Student: The target is a DUF7660 family protein from Pseudomonadota, possibly just one domain of it: MNKVNFEESIKHIESRDDFVGFVRALKNDLLLDPESWENPTLEEFLEALSSWTEDMDGYYKNNNLPMPTDIPWSRFAEILLASKYYE

The starting antibody Fv, with its heavy chain (HC) and light chain (LC) each numbered sequentially, is: VH: QVQLQHSGGGLEQPGGSLRISCAASGFSSSGGLTSWVRQAPGKGLQWVSTIDGGGVSRHYADSVRGRFTVSRDTSKNMVYLQMNSLRVEDTALYYCVKETTDFDFWGQGTLVTVSS VL: DIQMTQSPATLSVSPGETVTLSCRASQSIFPLNAWYRHKAGQAPMILVSGGSNLDSGAPARFSGSGYGTEFTLTITSLQSEDFAVYYCLQWYSDPDTFGQGTKVEVK

The two are predicted to dock like this:
Amino acid sequence: MNKVNFEESIKHIESRDDFVGFVRALKNDLLLDPESWENPTLEEFLEALSSWTEDMDGYYKNNNLPMPTDIPWSRFAEILLASKYYE
Amino acid sequence: QVQLQHSGGGLEQPGGSLRISCAASGFSSSGGLTSWVRQAPGKGLQWVSTIDGGGVSRHYADSVRGRFTVSRDTSKNMVYLQMNSLRVEDTALYYCVKETTDFDFWGQGTLVTVSS
Amino acid sequence: DIQMTQSPATLSVSPGETVTLSCRASQSIFPLNAWYRHKAGQAPMILVSGGSNLDSGAPARFSGSGYGTEFTLTITSLQSEDFAVYYCLQWYSDPDTFGQGTKVEVK
């Protein structure tokens, strides 16, 4: 019951409630499969969050995407998902 | 071979207590969630409680909160549901459910009957 | 609590038919749902979670879709084991809640 396609689900995030749901799914993913997380501890996750947010312009540049000028709920979700893996 | 083996269950009076248990074997991961889901006669499925792999995070349906306690013994791969202050409406087939990112796996269930 | 309302309550169909089951949440649940098949005398089996993610143990004839409040399960070419009760579940917020079930029975 806890399986979510995170990359696909971000496309549907429009509201605060959608973001709440996304974060709950992400927490469950950590509980169910911590071995898939590069950053499973709070310290590692916060470091990845900080580092990705600093470096994310490279991601948009490399994918020919417009640089973000705002932080909609979906952007916040993208940052959190990247923090699972970044480093 | 992945298995969930139920034990406990039976008949009890209102106000009484029972402990039901679920033994997991054949699972290779230490992560995951274990839940209790029940089905009263002629009714649908109802979630009861969830416990994480470490036994730290425990959740309950409002209808059982304060009366039921979920716990685990990780050395034996056991999950328990202690049911106190039983009510007639707690009569149900109780399933234990092991959840992973790939699927959830259900035991066969154990019957709890509460009647005077 | 989030209420999950399934429709129809009962569906009478023949083997080999394609059917679609519906589930409506009382509030938006993102895609945090799941679908289960419950055959008499057996434990429930998960089919789909997170809107459209087919469980690795579920037959390929099952597919799910939905976002927000409306969710569907489609079964193509019904097999004998598909005559069962189907439940939808939300896991967006505590308590997790099931719909009342849809019974799929042979016509």

Tutor: Every structure and effect here comes from a computer prediction of the interface, not from measurement.

Student: What happens with HC T100→L and HC D104→W?

Tutor: That design comes out behind in the prediction, so the starting sequence remains the template. In CDR-H3, HC L100 gives up threonine's faint touch on target L32, while HC W104 rests against target N2 instead of brushing M1. HC D102 gains a salt bridge to target K3, but packing is lost elsewhere on target M1, L31 and L32. The bulkier pair may unsettle the loop.

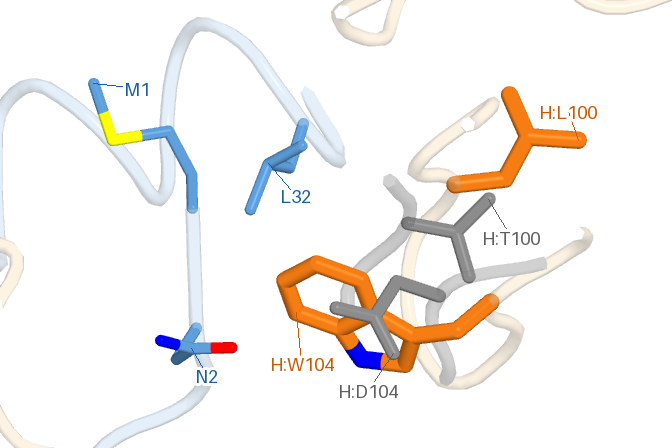
HC D104→W and HC T100→L near target M1, N2 and L32, with old side chains gray, new ones orange and target residues blue. Dashes in these pictures mark polar contacts in a single prediction; only those that persist from model to model count as bonds in the text.

Student: And HC E99→Q with LC L32→P?

Tutor: It comes out far behind. In the template, HC E99 lies against target M1, and LC L32, in CDR-L1, against target G21. With both changed, the prediction finds no reliable placement for the antibody. Proline could distort CDR-L1, but the two effects can't be separated.

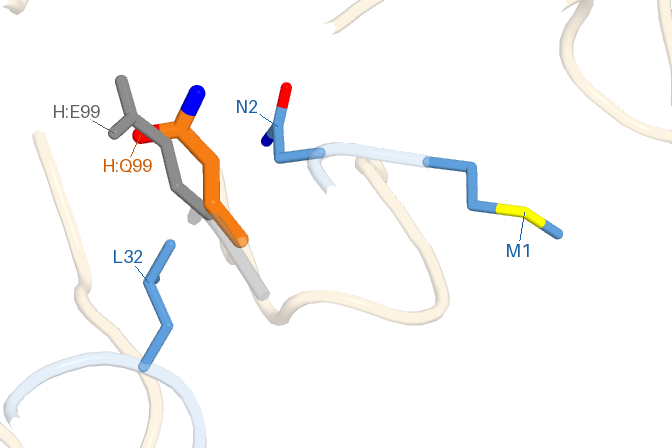
HC E99→Q with target M1, N2 and L32.

Student: What about HC T101→P alone?

Tutor: This one comes out ahead and becomes the template. Proline keeps threonine's contacts with target L32 and D33, and its backbone now accepts a hydrogen bond from target K3. HC D52 also settles against target L31. Proline restricts the backbone, so it may hold CDR-H3 in a shape that suits this surface.

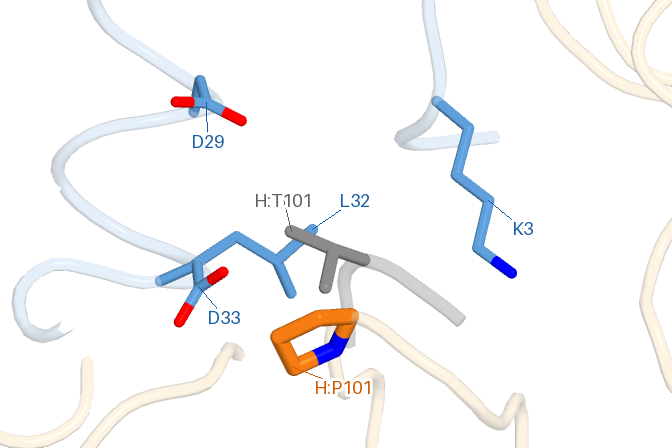
HC T101→P with target K3, D29, L32 and D33.

Student: Suppose we take HC D102→G and LC F30→Y.

Tutor: The prediction puts that behind the template. LC Y30 keeps phenylalanine's place among target S9, I13, D18, G21 and F22, and adds hydrogen bonding to S9. HC position 102 only grazes target K3 either way. The contacts don't explain the drop, though burying a hydroxyl or loosening CDR-H3 with glycine could carry a cost.

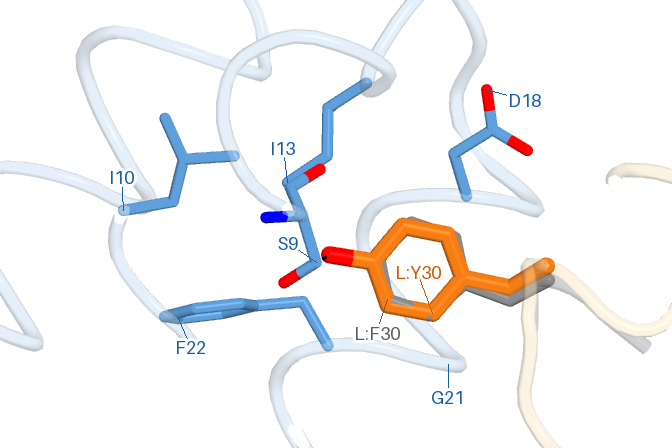
LC F30→Y with target S9, I10, I13, D18, G21 and F22.

Student: How do LC S28→V and LC F30→W fare?

Tutor: They come out about level, and the template stays. LC V28 leans on target D17, where serine just skimmed D18. LC W30 keeps phenylalanine's partners and also reaches target V4. However, LC A34 and LC S49 lose their packing with target M1, and LC G50 loses its backbone hydrogen bond to target K3. Gains and losses may cancel.

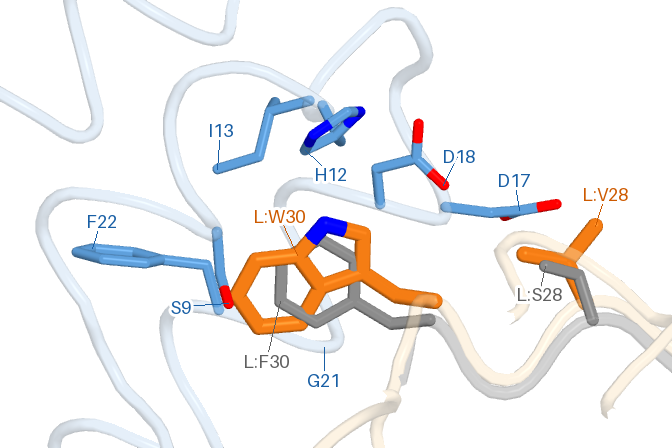
LC F30→W and LC S28→V with target S9, H12, I13, D17, D18, G21 and F22.

Student: What do LC N53→V and LC D55→A do in CDR-L2?

Tutor: Together they come out ahead, and both are carried forward. LC N53 lay against target K3, whereas valine covers M1 and V4 as well. LC A55 trades aspartate's salt bridge with target K3 for contact with M1. HC D102 now pairs with that lysine, and HC D104 meets target M1 and hydrogen-bonds to its backbone.

HC E99 loses its packing with target M1, and the backbone bonds from HC G32 to target L32 and HC P101 to target K3 go too. Even so, a less polar CDR-L2 seems to suit the methionine and valine at the target's N-terminus.

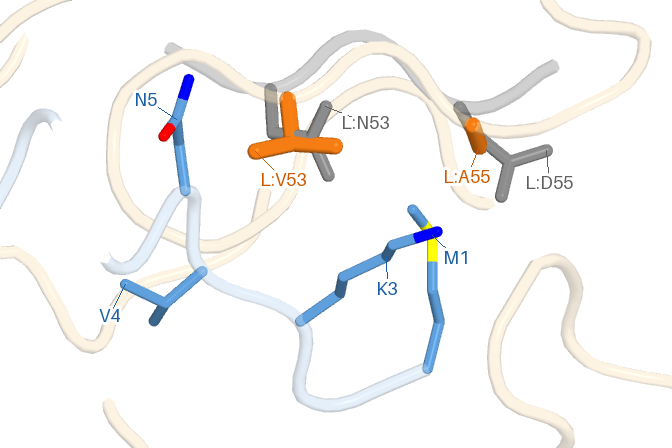
LC N53→V and LC D55→A with target M1, K3, V4 and N5.

Student: What about HC F103→D with LC Y92→F?

Tutor: Neither ahead nor behind, so neither is kept. HC position 103 remains at the fringe of target M1. Without the hydroxyl, LC F92 in CDR-L3 loses the hydrogen bond to target D17's backbone, but still covers G21 and bonds to R24 through its own backbone. The salt bridge from HC D102 to target K3 also disappears. Neither lost interaction looks essential.

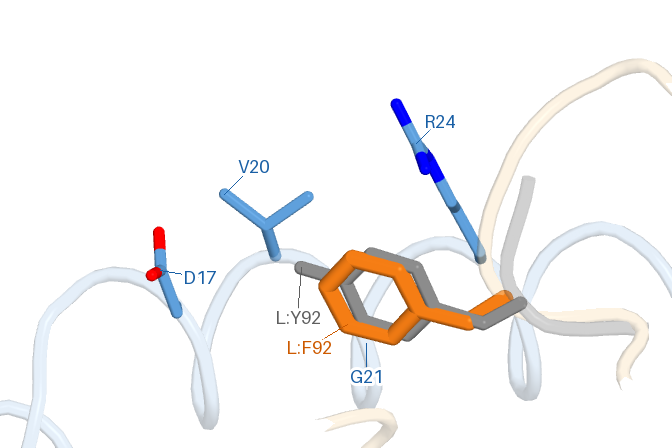
LC Y92→F with target D17, V20, G21 and R24.

Student: And HC T100→V with LC G50→F?

Tutor: That pair comes out behind. HC V100 still brushes target L32 but no longer M1. LC F50 reaches target M1, F6, S9 and A25, at the cost of glycine's backbone hydrogen bond to K3. HC E99 gains contact with target L32, but HC D104's bond and LC S49's packing with target M1 are lost, as is HC D102's salt bridge. The ring may crowd the target's N-terminal segment out of position.

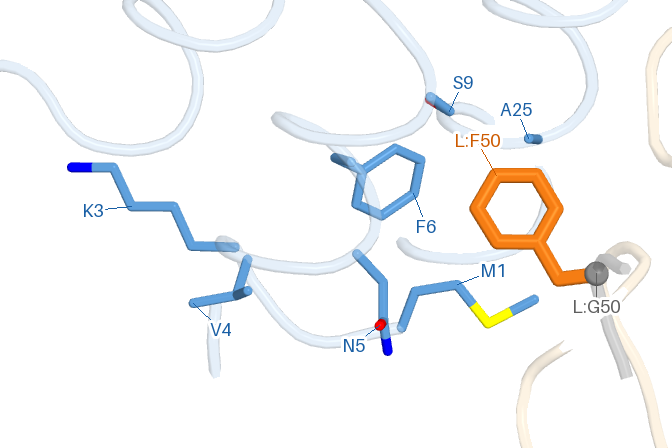
LC G50→F with target M1, K3, V4, N5, F6, S9 and A25.

Student: Where do HC L33→E and HC D104→Y land?

Tutor: Far behind the template. In CDR-H1, HC L33 sat against target L32, and glutamate finds no lasting partner. HC Y104 gives up aspartate's hydrogen bond and packing with target M1, and merely skims N2 and K3. LC I46, S49 and A55 all lose hold of the methionine. The pair probably disturbs both the target's leucine patch and the pocket for its N-terminus.

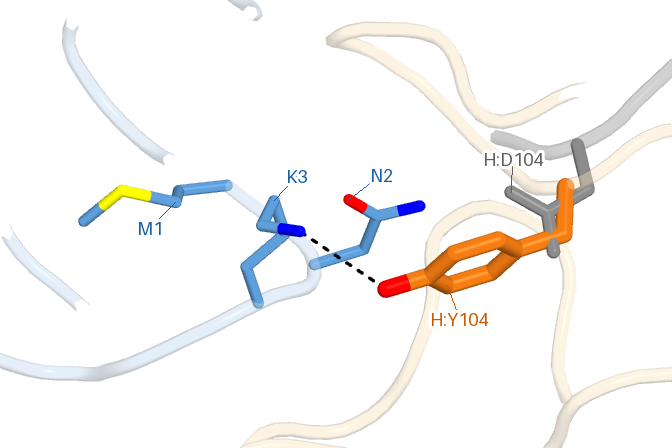
HC D104→Y with target M1, N2 and K3.

Student: What comes of HC T100→S and LC W91→Y?

Tutor: The design comes out behind. HC S100 grazes target M1 and L32 just as threonine does. In CDR-L3, LC W91 spans target N2, K3, V4 and A25, while tyrosine keeps only N2. That shrunken footprint is the likelier cause.

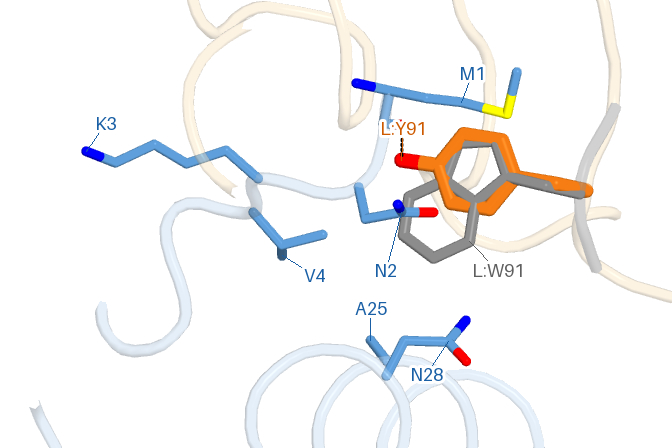
LC W91→Y with target M1, N2, K3, V4, A25 and N28.

Student: How about LC S49→I with LC W91→D?

Tutor: In the prediction, it comes out far behind. At framework position LC 49, serine touches target M1 and hydrogen-bonds to the backbone of M1 and K3, whereas isoleucine only rests against N2 and K3. LC D91 loses tryptophan's contacts and hardly reaches target N28. HC D104 lets go of target M1, and CDR-L1 gains target V4, H12 and G21 while losing I13. A small charged residue is probably a poor substitute for a broad ring.

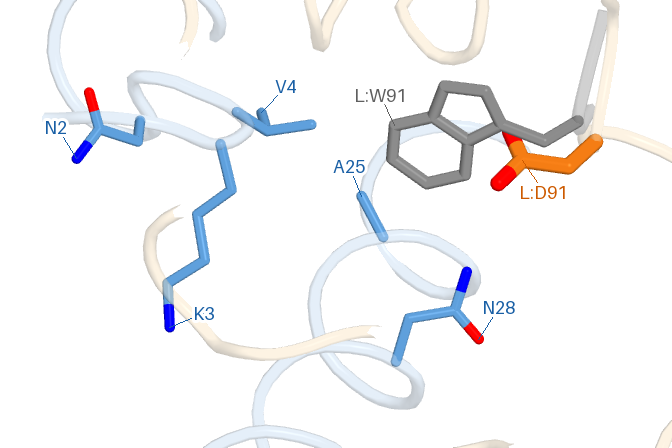
LC W91→D with target N2, K3, V4, A25 and N28.

Student: And LC W91→Y by itself?

Tutor: It comes out behind, and here the cost belongs to that change alone. Tyrosine keeps target N2 but loses K3, V4 and A25, and a new hydrogen bond from HC E99 to target N2 doesn't compensate. Tryptophan's larger ring appears to be needed to span the target's N-terminal loop and the nearby helix.

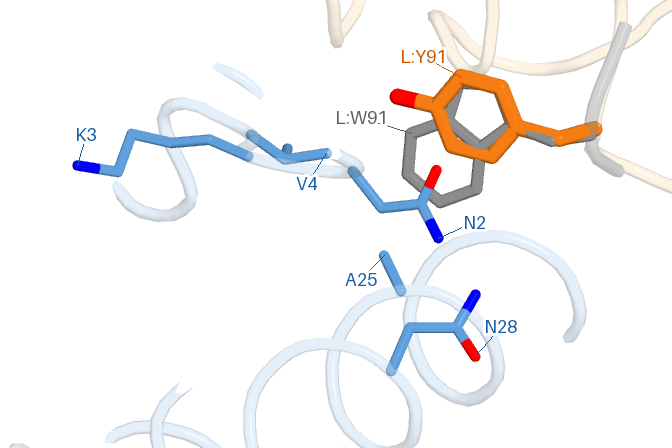
LC W91→Y with target N2, K3, V4, A25 and N28.

Student: What happens with HC E99→H and LC P31→V?

Tutor: These come out ahead and join the template. HC H99 preserves the hydrogen bond that glutamate makes to target M1's backbone. LC P31 only skimmed target S9, but valine sits against V4, and neighbouring LC F30 adds target H12. A snugger CDR-L1 is a plausible reason, although histidine may contribute too.

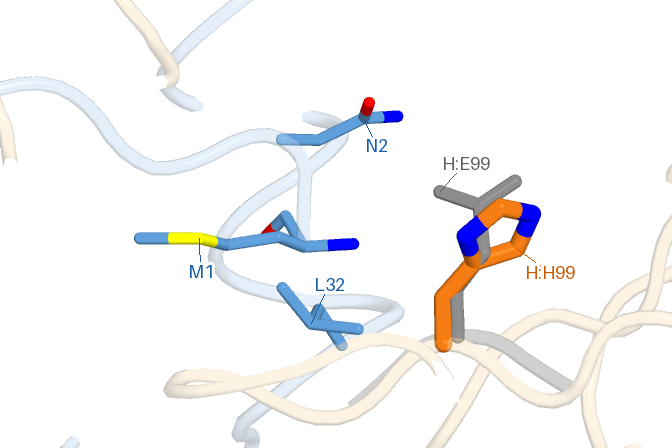
HC E99→H with target M1, N2 and L32.

Student: What about HC T100→S with HC P101→A?

Tutor: The prediction has it about even, so the template stands. HC S100 forms a backbone hydrogen bond with target M1, which threonine only brushed. HC A101 keeps target D33 but loses L32, which HC H99 picks up. HC D52 loses target L31, and LC L32 loses target A25. Proline evidently isn't the only workable residue here, at least alongside serine.

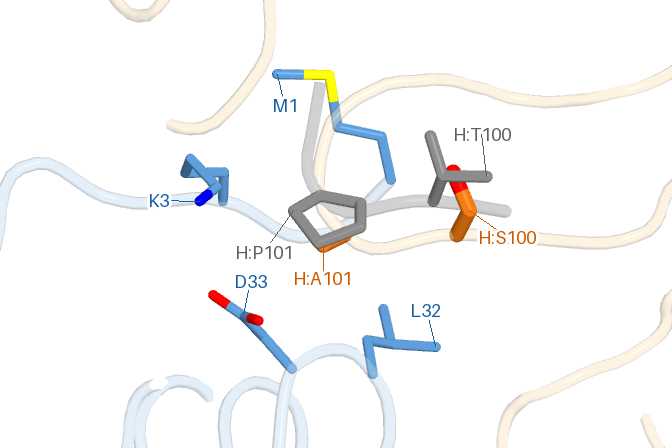
HC P101→A and HC T100→S with target M1, K3, L32 and D33.

Student: And HC S29→F combined with LC W91→Y?

Tutor: Behind the template. HC position 29 stays clear of the target either way. LC W91 now covers target N2, V4, A25 and N28, while tyrosine touches M1 and hydrogen-bonds to N2's backbone. Target M1 shifts toward HC L33 and T50, losing its hydrogen bonds with HC H99 and D104. The smaller ring seems to let the N-terminus slip.

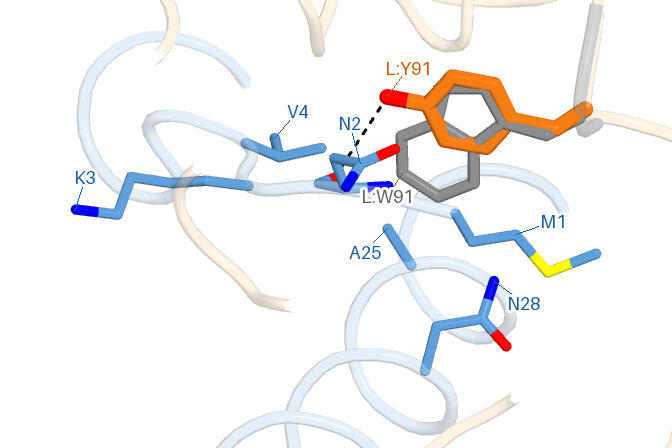
LC W91→Y with target M1, N2, K3, V4, A25 and N28.

Student: How does HC F103→I do with LC W91→Y?

Tutor: It also comes out behind. HC I103 loses phenylalanine's slight touch on target M1. LC Y91 meets target M1 and N2, leaving V4, A25 and N28. HC H99 gains packing with target M1, but HC D104's bond to it goes, and CDR-L1 loses target V4 and A25. This fits the cost of tyrosine alone.

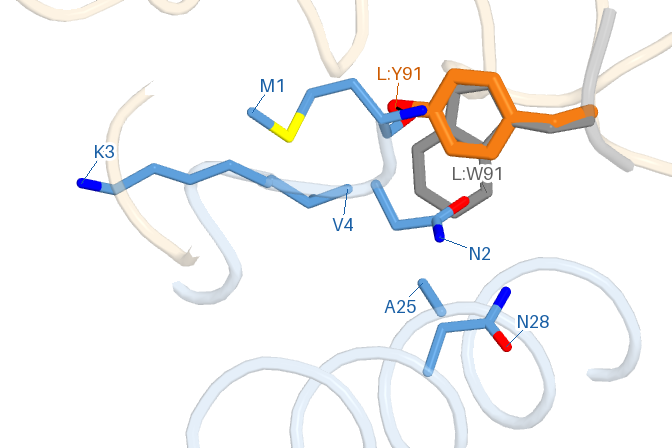
LC W91→Y with target M1, N2, K3, V4, A25 and N28.

Student: What about HC H99→F and LC V53→T?

Tutor: They come out roughly level and aren't kept. HC F99 can't make histidine's hydrogen bond to target M1, and only skims M1, N2 and L32. LC T53, similar in shape to valine, keeps target M1 and K3 but loses V4. HC L33 and D52 also lose target L31. The contacts don't explain why these losses cost so little.

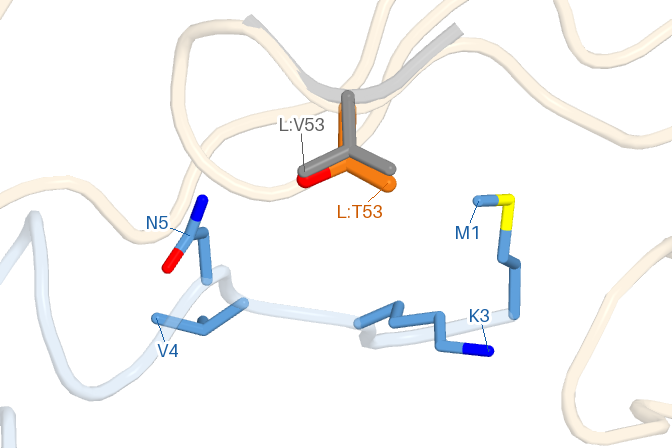
LC V53→T with target M1, K3, V4 and N5.

Student: And HC V56→G with LC W91→Y?

Tutor: That design comes out behind. HC position 56, in CDR-H2, engages the target with neither residue. LC Y91 again trades tryptophan's broad coverage for contact with target M1 and a bond to N2's backbone. HC D104 and LC I46 turn to target N2, while M1 moves against HC L33 and loses its bonds with HC H99 and D104. Tyrosine is again the likely cause.

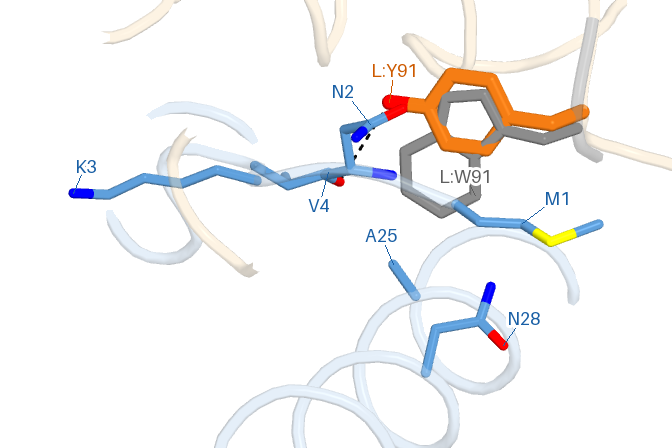
LC W91→Y with target M1, N2, K3, V4, A25 and N28.

Student: Which design is best overall?

Tutor: The one carrying HC E99→H, HC T101→P, LC P31→V, LC N53→V and LC D55→A. It comes out far ahead of the start, with a confidently predicted interface: VH: QVQLQHSGGGLEQPGGSLRISCAASGFSSSGGLTSWVRQAPGKGLQWVSTIDGGGVSRHYADSVRGRFTVSRDTSKNMVYLQMNSLRVEDTALYYCVKHTPDFDFWGQGTLVTVSS VL: DIQMTQSPATLSVSPGETVTLSCRASQSIFVLNAWYRHKAGQAPMILVSGGSVLASGAPARFSGSGYGTEFTLTITSLQSEDFAVYYCLQWYSDPDTFGQGTKVEVK

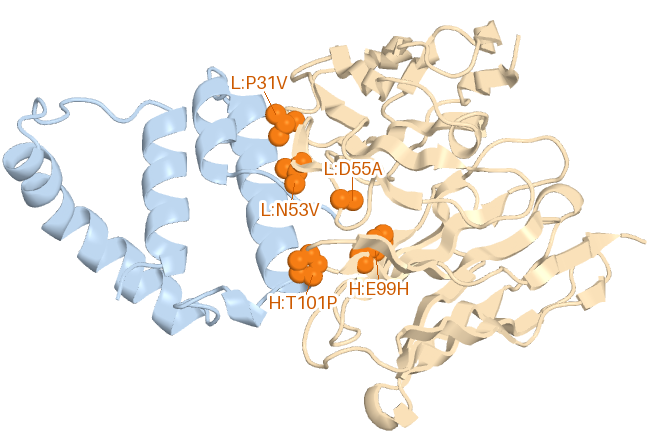
The whole final complex, with the target pale blue, the antibody pale orange and side chains that differ from the start as orange spheres.

Student: So what does this target want from a binder?

Tutor: The predictions favor a close fit around its N-terminal residues, M1 to V4. That means nonpolar side chains at LC 31, 46, 53 and 55, with threonine apparently tolerated at 53, and small LC S49 and G50 to hydrogen-bond with target K3's backbone. HC D104 and H99 bond to target M1's backbone, though the histidine seems replaceable. The clearest preference is for tryptophan at LC 91, bridging that segment and target A25 and N28.

Along the target's helices, the predictions favor phenylalanine at LC 30, among target S9, H12, I13 and F22, with leucine at LC 32 and an aromatic ring at LC 92 over target G21. HC L33 and P101 supply nonpolar contact for target L31 and L32.

They disfavor tyrosine at LC 91, even alone. On evidence from paired changes only, they also argue against bulky rings at HC 104 or LC 50, acidic residues at HC 33 or LC 91, isoleucine at LC 49 and proline at LC 32. Extra contacts tend not to pay when the target's N-terminus loses its seat.